# Substitutions in a nanobody directed at ClpS

The starting design was a 122-residue nanobody directed at ClpS, the ATP-dependent Clp protease adapter protein, from Bacillota. All structures and binding outcomes described here were computed, and none was measured experimentally.

Target sequence: MSQVKKEQSKKTGIKIKFKEPSLYDVIMLNDDFTTMDFVVAILTELFDKNQPEAVELMLKVHKEGQAAVARYPFDIAETKRRAAVERARAEGFPFQLRLDKV

Starting nanobody sequence: EVQLQASGGGFVQPGGSLRLSCAASGSISSLSAVGWFRQAPGKEREFVSAIFPNLGDISYYADSVKGRFTISRDNSKNTVYLQMNSLRAEDTATYYCAPLENMRPISSIDYWGQGTQVTVSS

Predicted starting complex, target first:
Amino acid sequence: MSQVKKEQSKKTGIKIKFKEPSLYDVIMLNDDFTTMDFVVAILTELFDKNQPEAVELMLKVHKEGQAAVARYPFDIAETKRRAAVERARAEGFPFQLRLDKV
Amino acid sequence: EVQLQASGGGFVQPGGSLRLSCAASGSISSLSAVGWFRQAPGKEREFVSAIFPNLGDISYYADSVKGRFTISRDNSKNTVYLQMNSLRAEDTATYYCAPLENMRPISSIDYWGQGTQVTVSS
Repeated sequence: MSQVKKEQSKKTGIKIKFKEPSLYDVIMLNDDFTTMDFVVAILTELFDKNQPEAVELMLKVHKEGQAAVARYPFDIAETKRRAAVERARAEGFPFQLRLDKV
Repeated sequence: EVQLQASGGGFVQPGGSLRLSCAASGSISSLSAVGWFRQAPGKEREFVSAIFPNLGDISYYADSVKGRFTISRDNSKNTVYLQMNSLRAEDTATYYCAPLENMRPISSIDYWGQGTQVTVSS
């Protein structure tokens, strides 16, 4: 019987043996329907962008088809990706984010 | 739907200036952004500049025109302008303005109108 065994993380000195988590790029993808106003709201409210940064990223998606908008450990990246996509679907937009392991 | 019409092109010597106008059929404040684009013969249409009326008129420029071109709007005239200074031969193109309402790639936009010709030659 095979088991995936996670080593115990409660050792004394766990912070001393702290490993940096794998990082993921959050990639914003183009589409023909998601409004620019919605994208600015997502980038400023969920991804800590100011308005000039959000505009630059949107224009990059316009020109290049995609743009990396942020980099986080997986749990944070996936939580923010899901929140953004849920908000998009509630408004009827096909907005998509992809996570790329760094 | 707001229609946009570019005008104000002409012939100018290198180093000269022109101001293009983009007149709207409806309120420019109802648009997420207004963009300027240009296309030289035999080349793909490229982004030049954009203004975001509802984000405090935040403006953005392609690297090739930064410092030489200024986008602005006059809400009382419902018009967006592109002030083009220090013009170069490579700025020769047909210039278009268009609404930017969504994440659609520039290559998939199919409603450009006639545009306005800018010719920079000695």

Residues are numbered sequentially along each chain, not by an antibody scheme. The binder's CDR3 lay along the target loop from Asn30 to Thr34, with binder Met103 nestled among target residues including Met28, Val39 and Val61. In CDR2, Phe52, Leu55 and Ile58 rested on the target's helices, as did the binder's framework residues Phe47 and Tyr60. Each step was compared with the baseline, the best design up to that point.

## Step 1: R104N and I106H

Together, R104N and I106H in CDR3 reduced predicted binding. Binder Arg104 had lain against target Asp32, with main-chain hydrogen bonds to Asp31 and His62, while binder Ile106 only grazed target His62 and Lys63. The variant could not be placed reliably. Removing a positive charge beside acidic residues may have hurt, but neither substitution was tested alone.

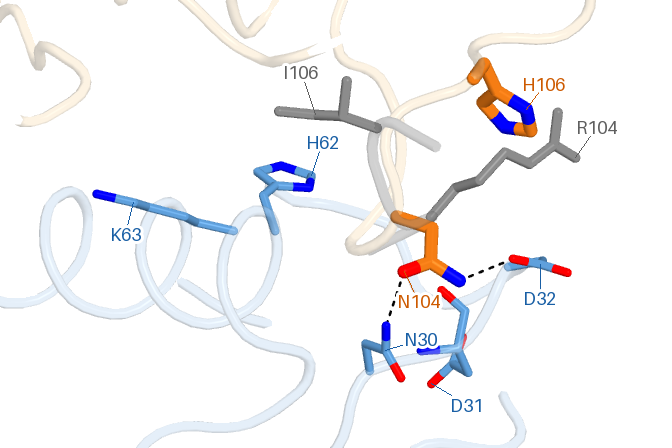
R104N and I106H near target Asp31, Asp32, His62 and Lys63, with old side chains gray, new ones orange and target residues blue. Each close-up shows one of several predicted models, with close polar atoms joined by dashes; the description keeps to bonds found in a majority of the models.

## Step 2: S32N and L100F

Predicted binding was reduced by S32N in CDR1 combined with L100F in CDR3. Binder Leu100 had rested on target Met36, and binder Ser32 had brushed Met36 and Asp37. Both replacements were larger and may have crowded this spot, although no dependable structure emerged to show it.

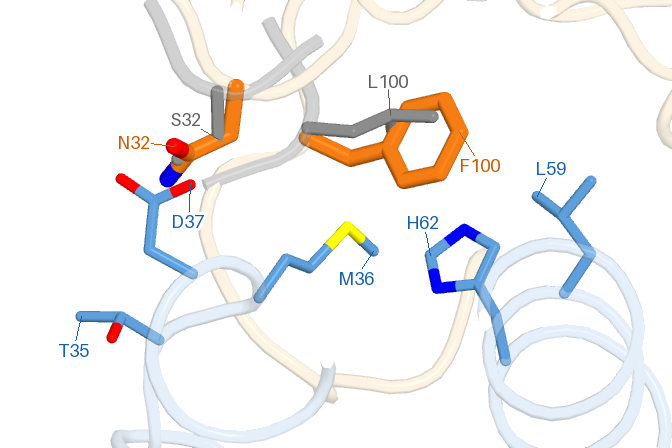
S32N and L100F near target Met36 and Asp37.

## Step 3: L55I and I109S

The pair L55I and I109S greatly reduced predicted binding and left the binder's position uncertain. Binder Leu55 had contacted target Val40 and Gln51, a fit that isoleucine, branching nearer the backbone, might not reproduce. Binder Ile109 had no consistent target contact, so any effect there was probably indirect.

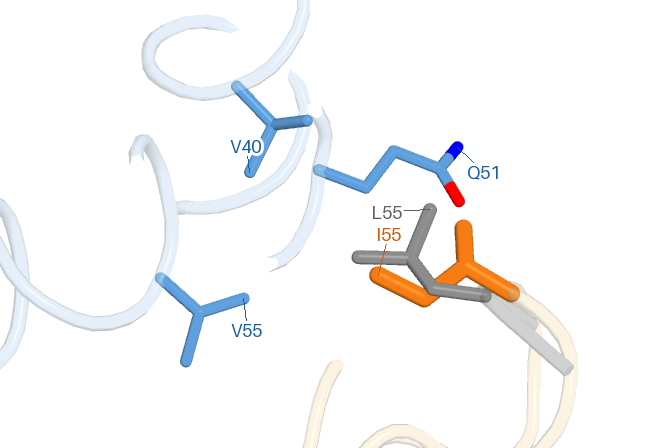
L55I near target Val40, Gln51 and Val55, with the variant overlaid on the earlier design's pose.

## Step 4: N102T and M103L

With N102T and M103L in CDR3, predicted binding improved, and both entered the baseline. Like the asparagine, binder Thr102 hydrogen-bonded to the backbone of target Asp32, and it added contact with Thr34. Binder Leu103 kept the main-chain bond to target Thr34 and reached Phe95, while giving up Met28 and Asp31. Target Met36 now met binder Ser32 in place of Phe52 and Leu100. Both substitutions preserved the local chemistry, and neither could be credited separately.

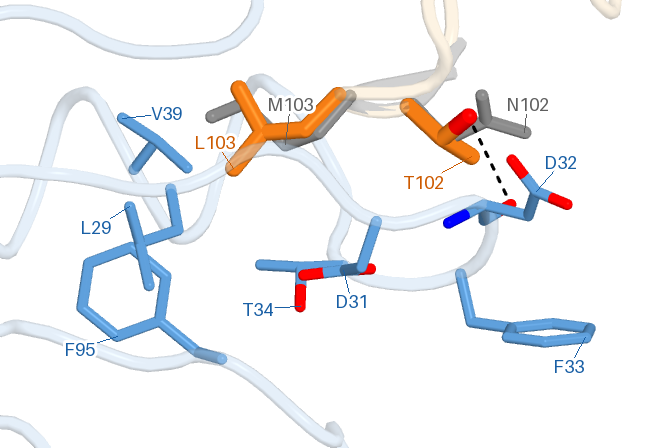
N102T and M103L near target Asp32, Phe33, Thr34, Val39 and Phe95.

## Step 5: L103Y

On its own, L103Y sharply reduced predicted binding. Binder Leu103 had occupied the pocket lined by target Val39, Val61 and Phe95, whereas the tyrosine variant had no reliable pose. A rigid ring with a polar tip was probably too bulky for this largely nonpolar space.

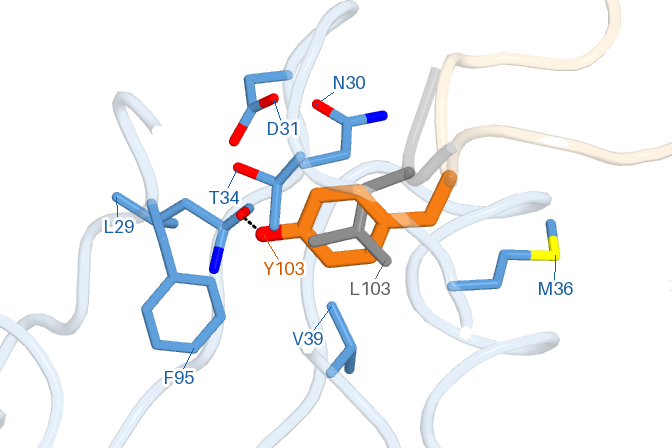
L103Y near target Asn30, Thr34, Val39 and Phe95.

## Step 6: F52Y

F52Y in CDR2 improved predicted binding and was carried forward. Binder Phe52 had touched target Val55 and Met58, but the tyrosine kept only Val55, and binder Thr102 lost its main-chain bond to target His62. The added hydroxyl had no evident partner in this structure, so the contacts did not explain the gain.

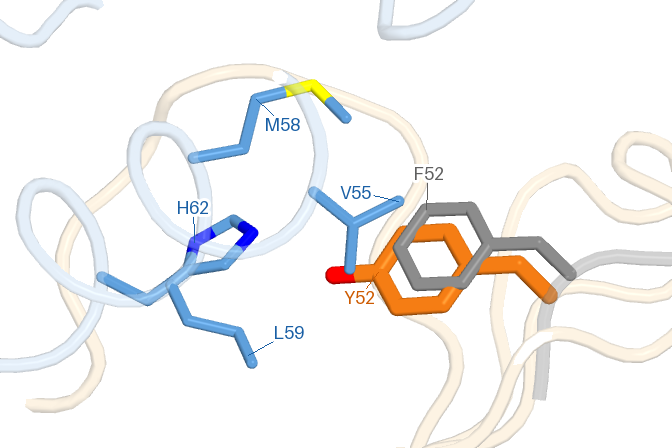
F52Y near target Val55, Met58, Leu59 and His62.

## Step 7: T102L and L103M

A large reduction in predicted binding followed T102L with L103M, and no trustworthy complex was obtained. Binder Thr102 had hydrogen-bonded to the backbone of target Asp32, which a leucine side chain cannot do. Since methionine had already occupied binder position 103 in the starting design, T102L was the likelier cause.

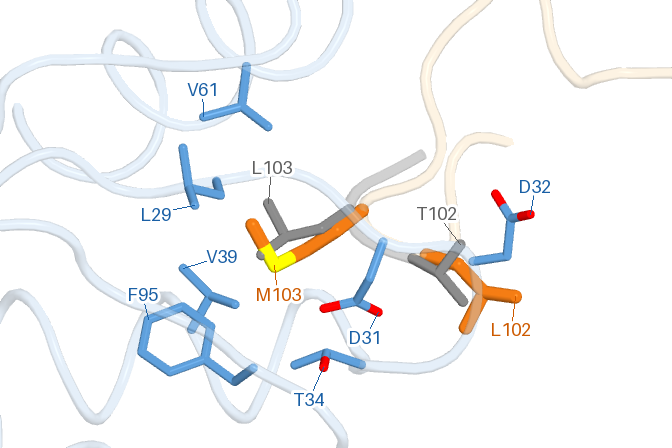
T102L and L103M near target Asp32, Thr34, Val39, Val61 and Phe95.

## Step 8: P105V

The single substitution P105V reduced predicted binding greatly, leaving no well-defined pose. Binder Pro105 had rested against target Asn30. Because proline restricts the backbone, its main contribution may have been to hold CDR3 in shape, a job that the similarly sized valine could not take over.

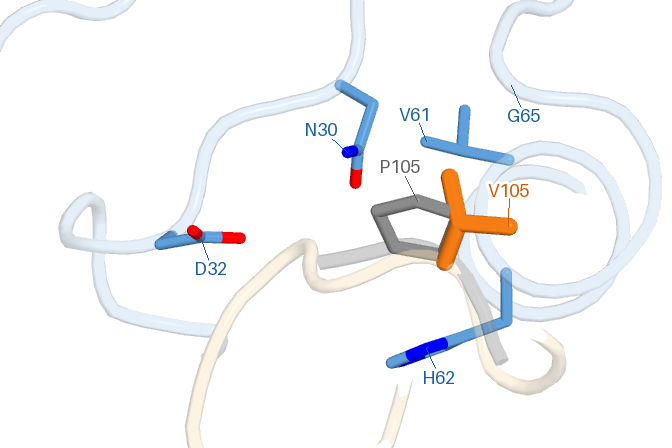
P105V near target Asn30, His62 and Gly65.

## Step 9: Y52F and L55V

Predicted binding was much reduced when Y52F and L55V were combined in CDR2. Binder Phe52 kept target Val55 and added Leu59, and binder Thr102 regained its bond to target His62. The shorter valine at binder position 55, however, retained target Gln51 but lost Val40. That lost hydrophobic contact may have compounded the reversal of step 6.

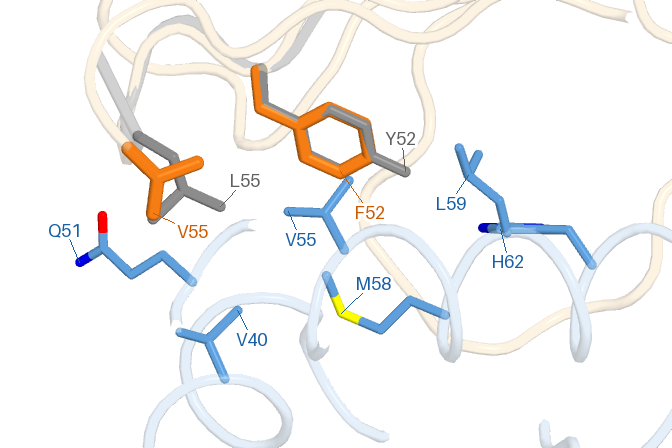
Y52F and L55V near target Val40, Gln51, Val55 and Leu59.

## Step 10: T102N and L103H

Pairing T102N with L103H markedly reduced predicted binding, and the binder could not be positioned with confidence. Asparagine at binder position 102 had bonded to target Asp32 in the starting design, so suspicion fell mainly on histidine. Like tyrosine in step 5, it offered a polar ring to the pocket where binder Leu103 had met target Val39, Val61 and Phe95.

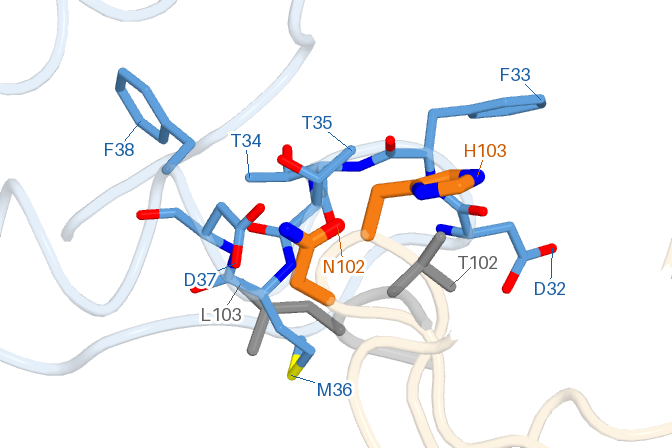
T102N and L103H near target Asp32, Phe33 and Thr34, with the variant overlaid on the earlier design's pose.

## Step 11: L55Y

L55Y improved predicted binding and became part of the baseline. Binder Tyr55 preserved the leucine's contacts with target Val40 and Gln51, extended to target Val55 and hydrogen-bonded to Asp37. Binder Tyr52 also reached target Met36, while CDR3 gained some contacts and lost others. Tyrosine plausibly suited this patch because its ring covered nonpolar surface and its hydroxyl could reach the neighboring carboxylate.

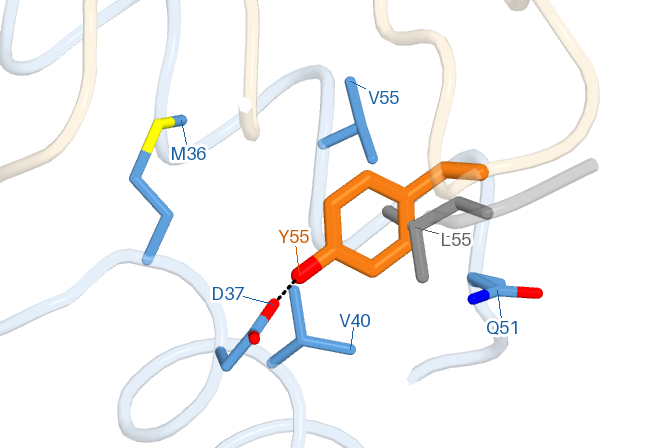
L55Y near target Met36, Asp37, Val40, Gln51 and Val55.

## Step 12: E101W and R104N

The CDR3 substitutions E101W and R104N left predicted binding far below the baseline, with no reliable structure. Binder Glu101 had made a main-chain bond to target Met36, and binder Arg104 had formed a salt bridge with target Asp32. Asparagine could not supply that charge, and the bulky tryptophan may also have disturbed the loop.

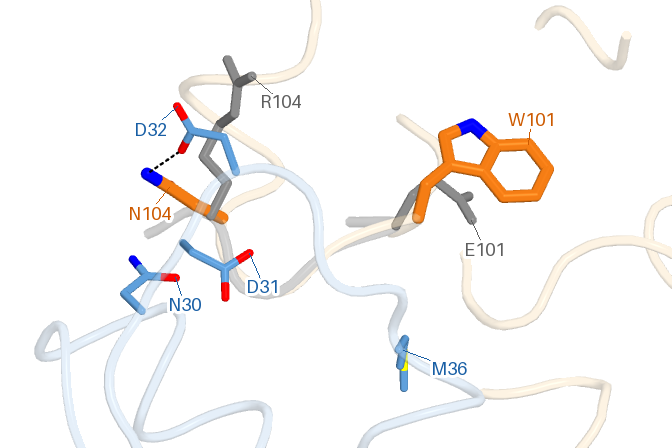
E101W and R104N near target Asp31, Asp32 and Met36.

## Step 13: E101Q and L103M

Predicted binding was improved by E101Q together with L103M, and both were kept. Binder Gln101 retained the main-chain bond to target Met36. Binder Met103 held the leucine's contacts and added target Met28, while binder Ser32 gained a hydrogen bond to target Asp37. Removing a negative charge near an acidic surface may have helped, as may methionine's longer reach, but the two effects were not separated.

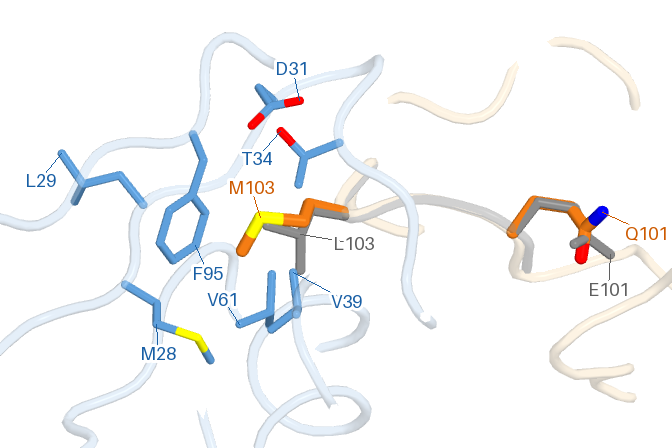
E101Q and L103M near target Met28, Thr34, Val39, Val61 and Phe95.

## Step 14: S32H and Y55R

S32H and Y55R jointly reduced predicted binding by a wide margin. Binder His32 still hydrogen-bonded to target Asp37 but lost the serine's contact with Met36. Binder Arg55 merely skimmed target Gln51, abandoning the tyrosine's packing on Met36, Val40 and Val55 and its bond to Asp37. A flexible, charged chain appeared to be a poor replacement for the ring, even with an aspartate nearby.

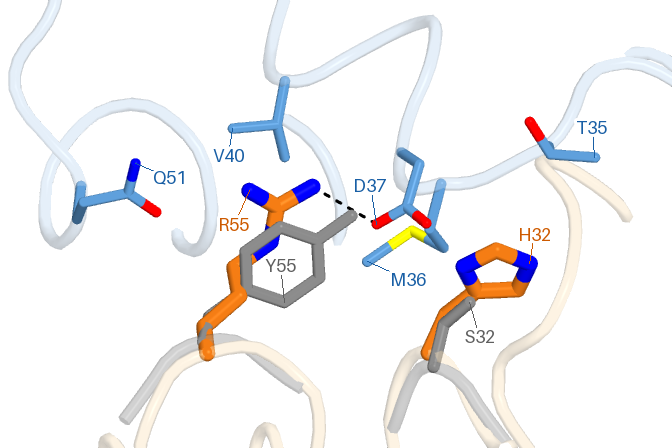
S32H and Y55R near target Met36, Asp37, Val40 and Gln51, with the old binder overlaid on the new pose.

## Step 15: T102N

Made alone, T102N improved predicted binding and was adopted. Binder Asn102 kept the threonine's hydrogen bonds to target Asp32 and His62, though it no longer packed against Asp32. Meanwhile, binder Tyr52 settled against target Leu59 and hydrogen-bonded to its backbone and to His62. Binder Ser32, Gln101 and Ile106 gave up interactions with target Asp37, Met36 and His62, respectively. The gain may therefore have come from a shift in how the whole binder sat.

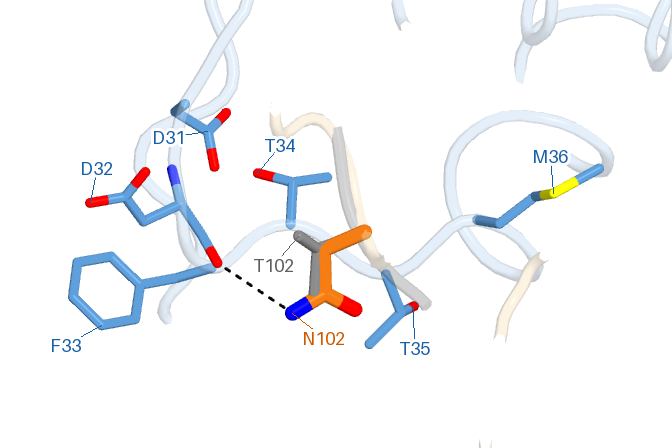
T102N near target Asp32, Phe33 and Thr34.

## Step 16: Y55I and N102G

Combining Y55I with N102G greatly reduced predicted binding and gave no dependable pose. The substitutions removed the binder side chains that had hydrogen-bonded to target Asp37 and to the backbone of target Asp32. Glycine may also have loosened CDR3, and either change could have been responsible.

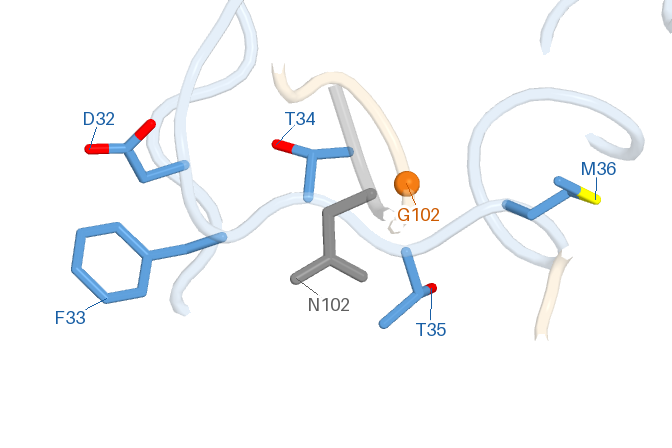
N102G near target Asp32, Phe33 and Thr34.

## Step 17: S32Y and Y55T

With S32Y and Y55T, predicted binding was strongly reduced. Binder Tyr32 kept target Met36 and added Val40, but binder Thr55 retained only target Gln51, and binder Tyr52 lost Met36 and Leu59. A new ring in CDR1 and some added CDR3 contacts apparently could not make up for the weakened CDR2 surface.

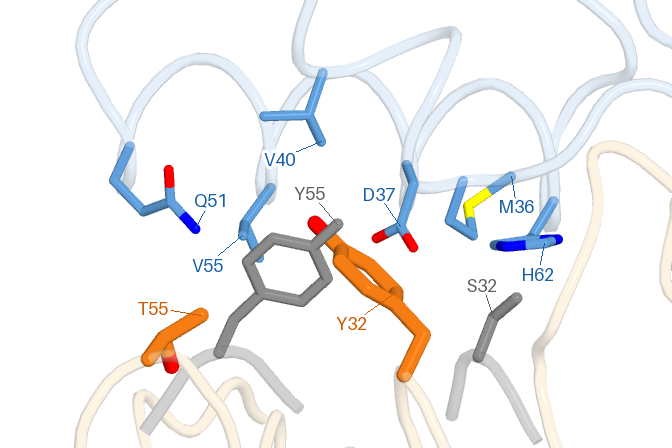
S32Y and Y55T near target Met36, Asp37, Val40, Gln51 and Val55.

## The resulting design

The best design was the one from step 15, with a confidently modelled interface and predicted binding greatly improved over the start.

Final nanobody sequence: EVQLQASGGGFVQPGGSLRLSCAASGSISSLSAVGWFRQAPGKEREFVSAIYPNYGDISYYADSVKGRFTISRDNSKNTVYLQMNSLRAEDTATYYCAPLQNMRPISSIDYWGQGTQVTVSS

It differed from the start only by F52Y, L55Y and E101Q. Binder positions 102 and 103 had returned to their original residues, suggesting that the value of a substitution depended on the sequence around it.

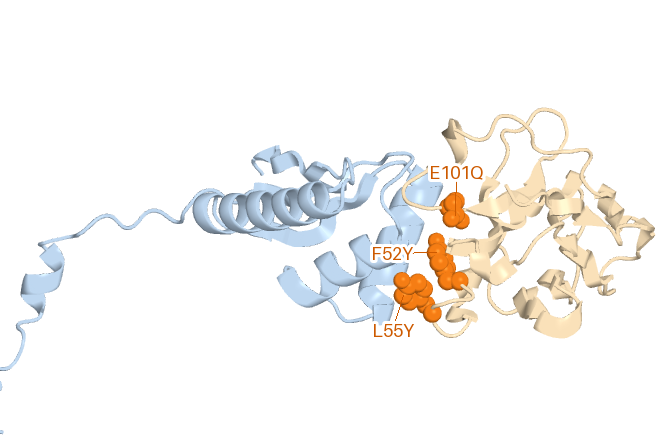
The whole final complex, with the target pale blue, the binder pale orange and the side chains that differ from the start shown as orange spheres.

## What the predictions favored against ClpS

In CDR3, the predictions favored a flexible, nonpolar side chain at binder position 103, methionine or leucine, in the pocket formed by target Met28, Val39, Val61 and Phe95. Around it, they favored main-chain hydrogen bonds to target Asp31 and Thr34, a small polar residue at position 102 to bond with the backbone of target Asp32, arginine at 104 to pair with that aspartate's charge, and proline at 105. Glutamine at binder position 101 was compatible with this arrangement, although its own benefit was never isolated.

On the target's helices, the predictions favored tyrosines that could both pack and form hydrogen bonds: binder Tyr55 over target Met36, Asp37 and Val40, and binder Tyr52 against Leu59 and His62. The binder's Phe47, Ile58 and Tyr60 completed this surface but were never varied.

The clearest changes to avoid, each predicted to be costly on its own, were tyrosine at binder position 103 and valine in place of Pro105. Evidence from paired substitutions also weighed against histidine at 103, leucine or glycine at 102, asparagine at 104, larger residues at 32, and β-branched residues or arginine at 55.